# Nanobody variants against a fungal DUF1687-domain-containing protein

The target is a fungal DUF1687-domain-containing protein: MFKRIFGEHGAKNVVTLFHKPSNEASTRVLTLLKQANAQSVAHATEDQASSHQAQNKAERTEFDLEVTEEPPTGDQLKSIMEYLGGSPSNVIQGASDESDALRRLKADANTFQRPLVVDWNQGKAVVGENESEILKLVRAIPKETGKA

The starting nanobody, numbered sequentially along its chain, is: QVQLQESGGGLVQAGGSLRLSCAASGRNFSRLLMGWYRQAPGKEREFVATIVMRGSTNYADSVKGRFTISRDNAKNTVYLQMNSLKPEDTAVYYCAASPNPPRFSRSDPSTIDYWGQGTQVTVSS

In silico complex, binder last:
């Protein structure tokens, strides 16, 4: 019945970094994410004569990076905890369960652990500066090549 | 842009089962947050279930353990398997899609970008 629809909605995954500028680990994560995103764009250039260009296309990972210093909303916190699946205390300092985590966040936003990386489309999150897990998250993003 | 078409609704006795389907049109289906909402007469539209690209799910407490959301990204389709149905489950069920999951709020249907037309589910006692 419906044939097709054109649009740019959902063309890229949205990755959020909950950033704490005063935290060196958080700044390293920010740099890592910017490099991962910029590298996929920058290395898709046409200035190399070798097979490097084909290799760059195969390695491209494109996403919309959102960097925020604000705490998550209550709904965002619920999603983050569901994606991680572990103890709520990994995300909210001292939290014993989801309800306690929401209460603590509302009472004191500093209980929220940063840095924290979320891919909302995949439903994946990484707490802290674990570079290998962050790169694994980014590399799992489906590629947009224009052929798909 | 995204068009959603539900099917599978109908009349069923309490304790029975139904499976709803929602066919989506367009590209990038796999990136969409997909969901089901329902609206009983005289009530506000309420959250039932969501599912993201990689299959992580979330359910309203009232349906947890009885309903299962799933998706088939190759067929651009999302499903709701409803078991152990109760008269309280009677409602129009709507397929929902959001291309912007960070702005999504379960409790605020205005954060949903695309809705289907709805399919009636009636559970008789």
């Amino acid at each position: 019945m419906f044939k097709r629809i054109f649009g740019e909605h959902g063309a890229k995954n949205v990755v959020t970094l909950f950033h704490k500028p005063s935290n060196e680990a958080s700044t390293r994560v920010l740099t890592l994410l910017k490099q991962a995103n910029a590298q996929s764009v920058a290395h898709a250039t046409e200035d190399q004569a070798s097979s490097h260009q084909a290799q760059n296309k195969a390695e491209r990972t494109e996403f919309d990076l959102e960097v925020t210093e604000e705490p998550p909303t209550g709904d965002q916190l619920k999603s983050i905890m569901e994606y991680l699946g572990g103890s709520p205390s990994n995300v909210i300092q001292g939290a014993s369960d989801e309800s306690d985590a929401l209460r603590r966040l509302k009472a004191d936003a500093n209980t929220f652990q940063r840095p924290l990386v979320v891919d909302w489309n995949q439903g994946k999150a990484v707490v802290g500066e674990n570079e290998s897990e962050i790169l694994k998250l980014v590399r799992a993003i489906p590629k947009e090549t224009g052929k798909a | 842009q995204v068009q959603l078409q539900e099917s599978g609704g109908g009349l069923v006795q309490a304790g029975g089962s139904l499976r709803l389907s929602c066919a989506a049109s367009g590209r990038n289906f796999s990136r969409l947050l997909m969901g089901w909402y329902r609206q009983a007469p005289g009530k506000e539209r309420e959250f039932v279930a969501t599912i993201v690209m990689r299959g992580s799910t979330n359910y309203a407490d009232s349906v947890k353990g009885r309903f299962t959301i799933s998706r088939d990204n190759a067929k651009n389709t999302v499903y709701l398997q409803m078991n152990s149905l109760k008269p309280e489950d009677t409602a129009v069920y709507y397929c929902a899609a959001s291309p912007n999951p960070p702005r999504f709020s379960r409790s605020d249907p205005s954060t949903i970008d695309y809705w289907g037309q709805g399919t009636q589910v009636t559970v008789s006692s």

All structures and effects on binding described here are computed predictions, not laboratory measurements.

## S56V/N58S

In the binder's CDR2, S56 grazes target Y83, while N58 hydrogen-bonds to and rests against target E82. Relative to the start, S56V/N58S greatly strengthens the predicted association. V56 packs against both target residues, S58 keeps the hydrogen bond, and binder S107 gains bonds to target D75. Added nonpolar contact may help, though neither mutation is isolated. This variant becomes the template, the best design so far, on which steps build until it is bettered.

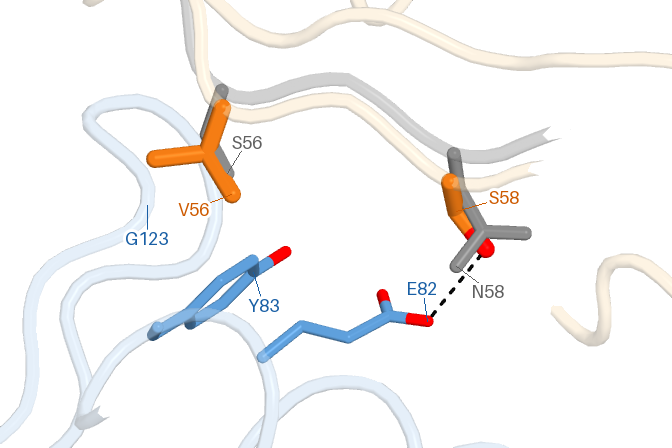
S56V/N58S beside target E82, Y83 and G123, with old side chains gray, new ones orange and target residues blue. In every panel, a dashed line is a polar contact in that particular model; the text goes by what most predictions agree on, which may be fewer bonds.

## V56S/P102A

Binder V56 lies against target E82 and Y83; P102, in CDR3, contacts target V14 and E66 and bonds to Q76 through its backbone. The variant's predicted affinity comes out far behind the template's. No reliable pose emerges. Losing the valine's packing is a plausible cause, confounded by the second mutation.

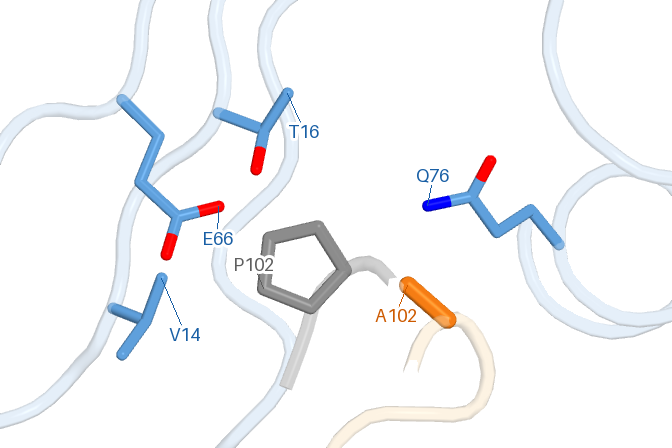
P102A near target V14, E66 and Q76.

## N100P/P102V

In CDR3, N100 leans on target W120 and hydrogen-bonds to its backbone, while P102 meets target V14, E66 and Q76. Given N100P/P102V, the binder will likely bind far worse. Its placement becomes uncertain. Proline cannot replace asparagine's hydrogen bond, and relocating a proline may distort the loop.

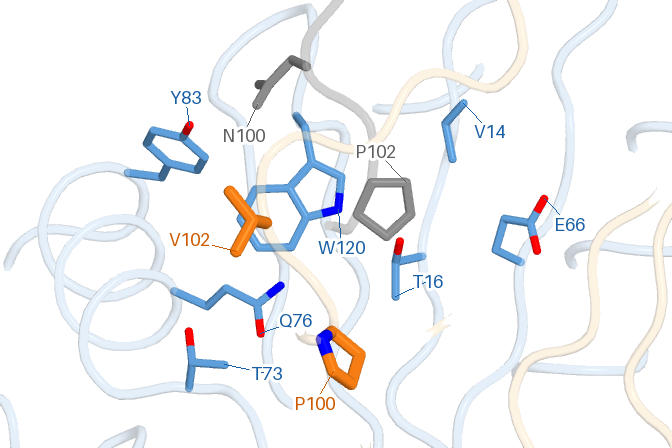
N100P/P102V among target V14, E66, Q76 and W120.

## V52Y/N100R

V52, in CDR2, lightly borders target Y83 and W120 through G123; binder N100 bonds to the W120 backbone. The computed effect of V52Y/N100R on binding is strongly unfavorable. There is no dependable pose to inspect, but both replacements are larger and may crowd the surface around target W120.

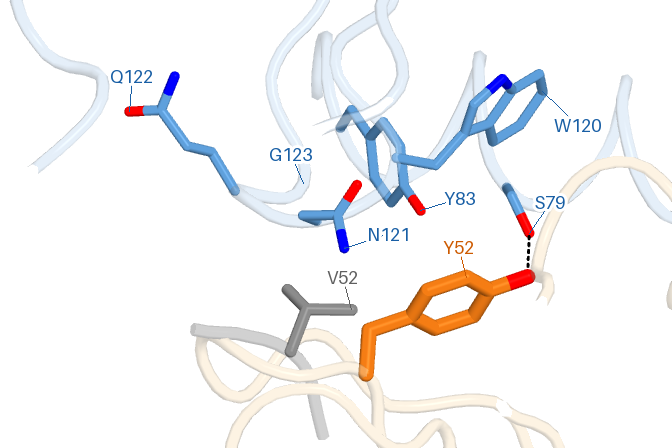
V52Y beside target Y83 and W120 through G123.

## N28T/R54G

N28, in CDR1, touches target F6; R54, in CDR2, lies along target Q122 and bonds to the backbone of A140. With N28T/R54G, the complex is expected to form much less readily. The binder cannot be placed with confidence, so contacts cannot show which mutation is responsible.

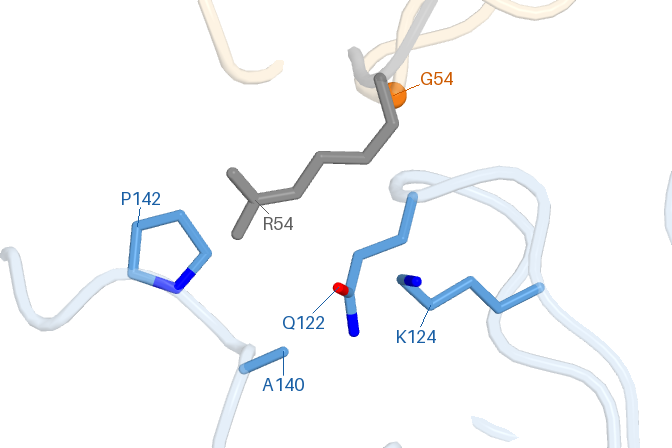
R54G, laid onto the earlier design's pose, near target Q122 and A140.

## R54G/P99G

Binder R54 reaches target Q122 and A140, and the backbone of P99, in CDR3, bonds to target N121. R54G/P99G appears beneficial to predicted binding and enters the template. G54 and G99 form backbone-to-backbone hydrogen bonds with target Q122 and G10, respectively, perhaps allowed by glycine's flexibility. Since R54G also occurs in the previous step, its accompanying mutation evidently matters.

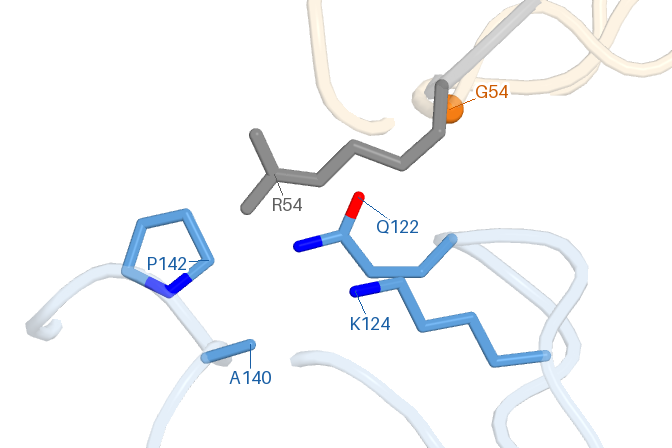
R54G near target Q122, K124, A140 and P142.

## P102A

Binder P102 now sits against target V14 and W120, its backbone bonded to Q76. Relative to the template, P102A strengthens the modelled association and is carried forward. A102 keeps the packing without the bond. Binder P101 gains contact with target N121, while N28 and R31 in CDR1 lose some contacts. These changes do not clearly explain the gain, which does suggest that V56S drove the earlier V56S/P102A loss, albeit on another template.

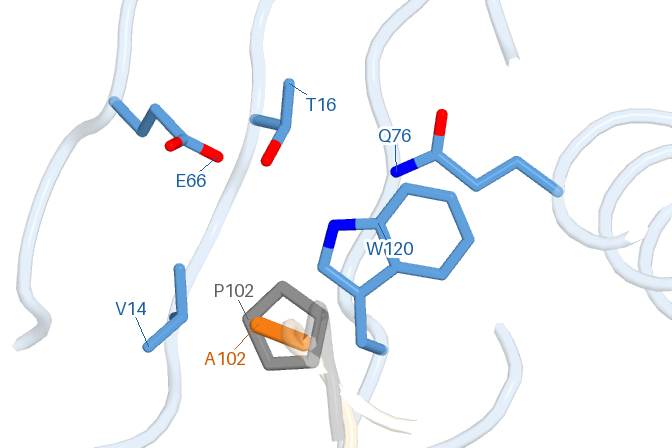
P102A beside target V14, Q76 and W120.

## G54R/R106F

Binder G54 skims target N121 and Q122. R106, in CDR3, forms a salt bridge with target E82, hydrogen-bonds to S79 and D75, and lies along K78. Set against the template, this variant falls far behind in predicted affinity. R54 regains target Q122 and A140, while F106 stays against D75 and K78. Its ring cannot make arginine's polar contacts with S79 and E82, which probably contributes.

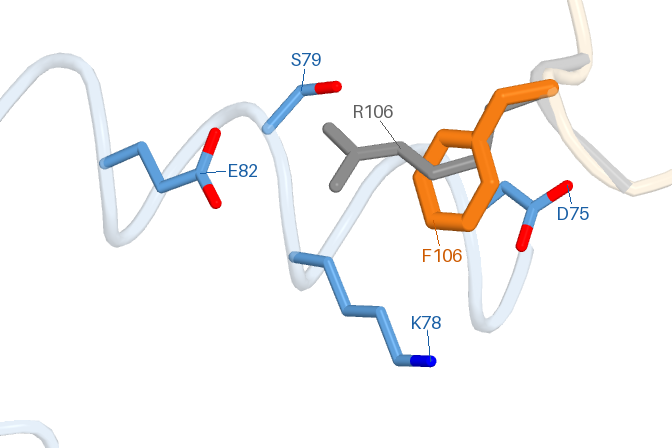
R106F beside target D75, K78, S79 and E82.

## M53F

M53, in CDR2, nestles against target N121, Q122 and P142 and pairs its backbone with that of N121. Given M53F, the binder is predicted to bind far worse. F53 keeps the backbone bond but no longer packs against N121. The pose shifts, and binder R31, R106 and S107 lose some existing hydrogen bonds. A rigid ring seems to fit poorly where flexible methionine can adapt.

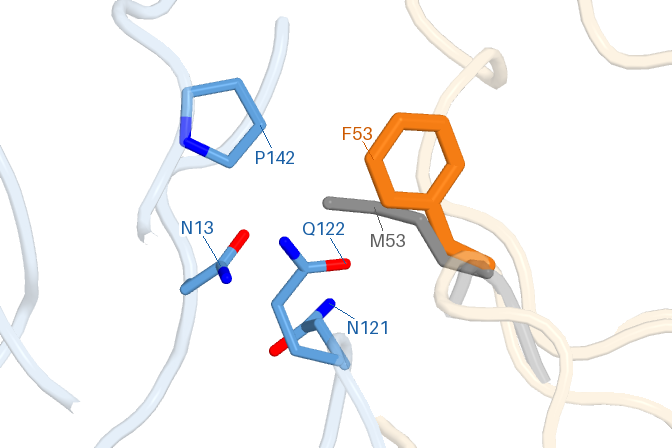
M53F among target N13, N121, Q122 and P142.

## S58R/P101W

Binder S58 hydrogen-bonds to target E82, and P101, in CDR3, rests on target W120 and N121. The predicted effect of S58R/P101W is strongly unfavorable. No trustworthy pose results; either bulky replacement could obstruct the approach to the target.

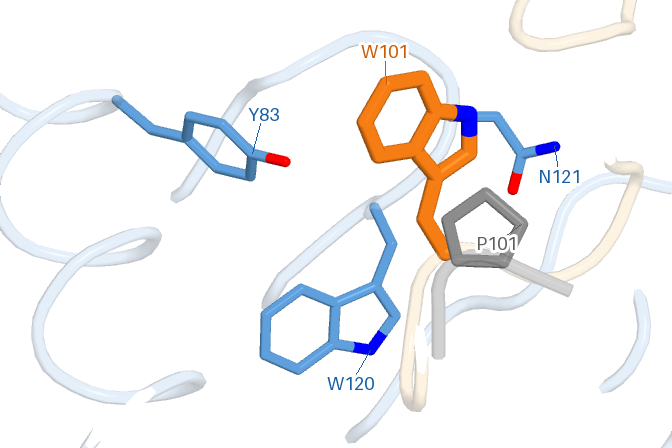
P101W near target Y83, W120 and N121.

## R31E/S105F

R31, in CDR1, lies against target A11 and hydrogen-bonds to its backbone and to N13; S105, in CDR3, bonds to target D75. If the binder undergoes R31E/S105F, the complex is expected to form less readily. E31 makes only glancing contact, and F105 trades its hydrogen bond for packing against target D75 and Q76. Either loss of polar contact could account for the decline.

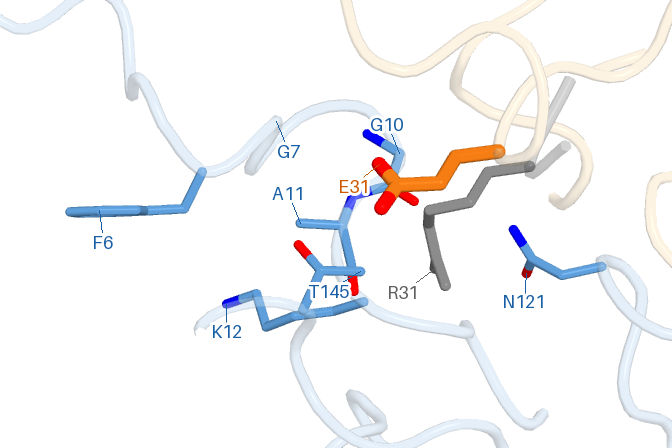
R31E near target F6, A11, K12 and N121.

## V56L/S58T

Binder V56 contacts target Y83 and G123, while S58 bonds to target E82. V56L/S58T appears highly detrimental to computed binding. L56 packs against E82 and Y83, T58 retains the bond, and binder S107 loses its backbone bond to target D75. Other contacts are gained, so the size of the loss is unexplained, although space here may be tight.

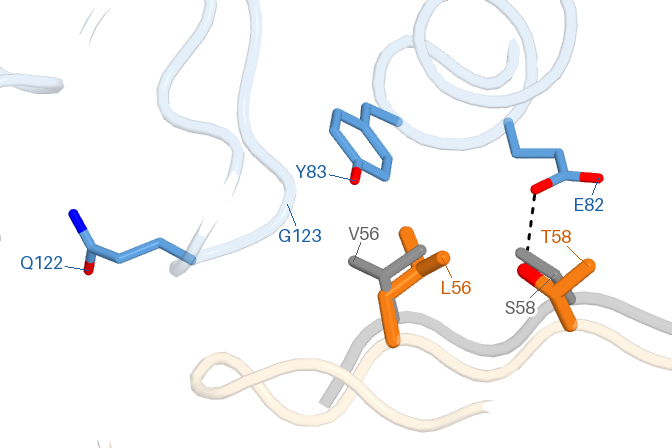
V56L/S58T beside target E82, Y83 and G123.

## T57S/R106E

T57, in CDR2, only brushes target E82, whereas binder R106 engages target D75, K78, S79 and E82. Relative to the template, T57S/R106E weakens the predicted association. S57 remains peripheral. E106 forms a salt bridge with K78 but gives up the other partners, and neighboring S107 releases target D75. The new charge pair apparently fails to compensate.

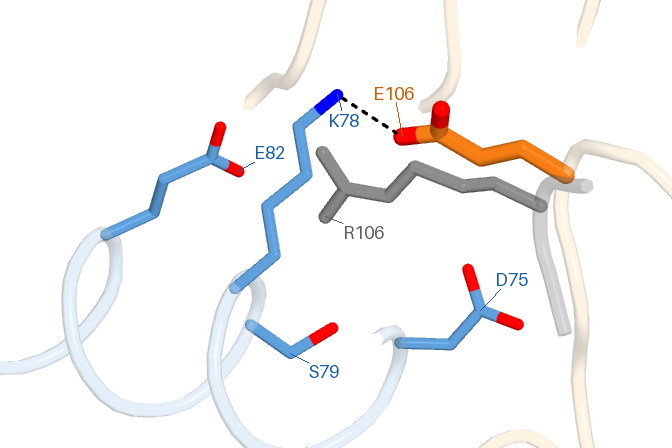
R106E beside target D75, K78, S79 and E82.

## V52T/S58R

Binder V52 sits loosely by target Y83 and W120 through G123, and binder S58 bonds to target E82. The variant's modelled affinity comes out far behind the template's. T52 gains packing and a bond to the target Q122 backbone, and R58 forms a salt bridge with E82. However, binder R106 loses target S79 and sits near the like charge of K78. The added arginine may disturb the one already serving this helix.

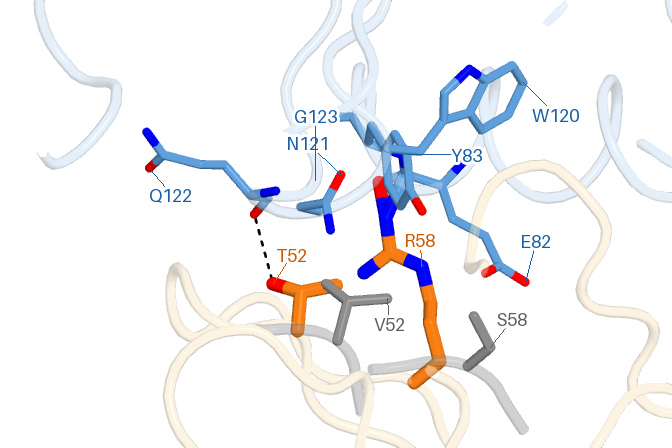
V52T/S58R among target E82, Y83, Q122 and G123.

## P101Y

Binder P101 lies against target W120 and N121. Given P101Y, the binder is expected to bind about as well, and the template keeps proline. Y101 covers the same residues, suggesting that this position has room for a ring but gains little from it.

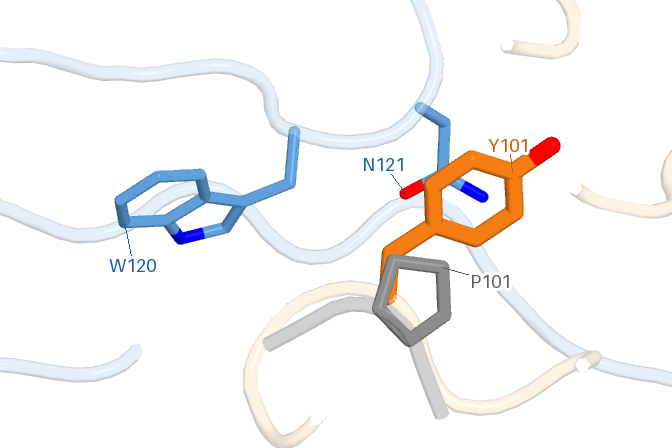
P101Y beside target W120 and N121.

## R106F

Binder R106 spans target D75, K78, S79 and E82 along a helix. The computed effect of R106F alone is unfavorable. F106 packs against D75 and K78 without the salt bridge or hydrogen bonds, which probably explains the cost. The larger loss with G54R/R106F, on the same template, suggests that restoring R54 carries its own penalty.

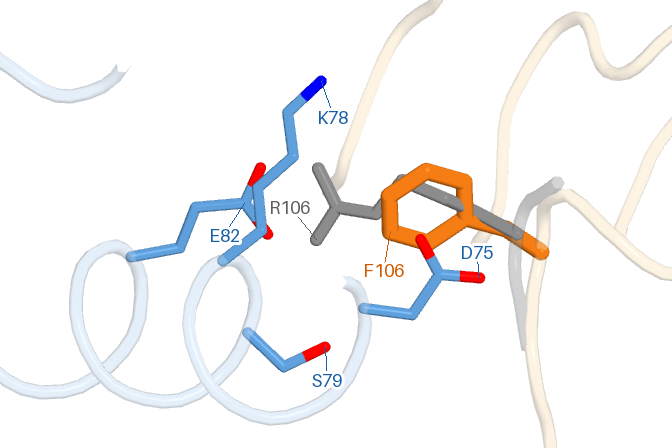
R106F with target D75, K78, S79 and E82.

## M53D/T57V

Binder M53 packs against target N121, Q122 and P142, while T57 scarcely reaches target E82. With M53D/T57V, the complex is predicted to form less readily. D53 keeps the backbone bond to N121 and hydrogen-bonds to Q122, but the packing disappears. Because V57 remains marginal, losing methionine's nonpolar surface is the likelier cause.

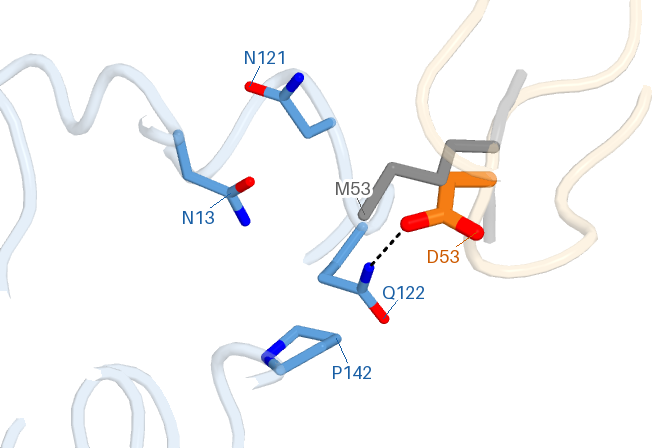
M53D among target N13, N121, Q122 and P142.

## R31Y/R103L

Binder R31 hydrogen-bonds to target A11 and N13, and R103, in CDR3, forms a salt bridge with target E66. R31Y/R103L appears highly detrimental to predicted binding. Y31 keeps only the packing against A11, and L103 merely grazes target R4. The lost polar contacts offer a likely reason, though the two mutations' shares cannot be separated.

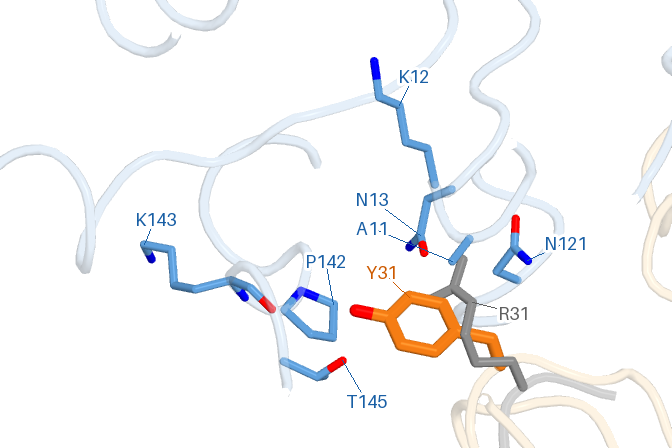
R31Y near target A11, K12, N13 and N121.

## R54G/S56V/N58S/P99G/P102A

The best design overall carries these mutations, has a confidently modelled interface, and is predicted to bind far better than the start: QVQLQESGGGLVQAGGSLRLSCAASGRNFSRLLMGWYRQAPGKEREFVATIVMGGVTSYADSVKGRFTISRDNAKNTVYLQMNSLKPEDTAVYYCAASGNPARFSRSDPSTIDYWGQGTQVTVSS

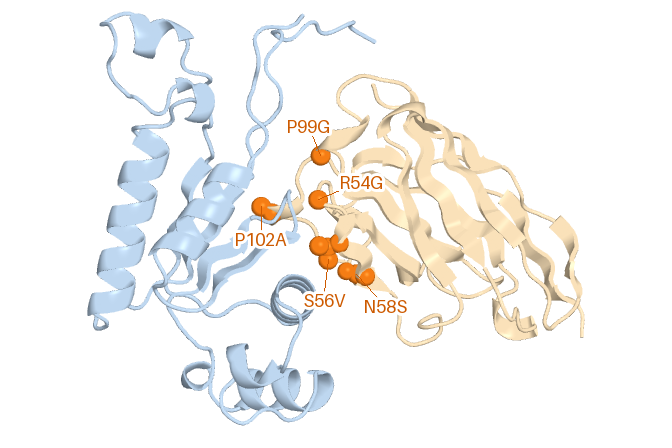
The final complex, with the target pale blue, the binder pale orange and the side chains that differ from the start as orange spheres.

## What the target asks of a binder

The predictions favor polar partners for the target's acidic residues. On the binder, these are R106 and a small S58 facing target E82, S105 and S107 facing target D75, and R103 facing target E66. Binder R31 adds hydrogen bonds to the target loop at A11 and N13. The evidence is firmest for R106, the only one of these mutated alone.

For packing, they favor side chains of modest size: flexible M53 against target N121, Q122 and P142, V56 against target Y83 and G123, and alanine rather than proline at 102 against target V14 and W120. Glycines at binder positions 54 and 99 are favored as a pair, and position 101 accepts proline or tyrosine.

The predictions disfavor replacing the binder's arginines at 31, 103 and 106, placing a ring or an acid at 53, or disturbing V52 and N100. They also disfavor enlarging V56 and S58, though most of these cautions rest on paired mutations. A new salt bridge is no assurance of better predicted binding when it comes at the expense of the contacts around binder R106.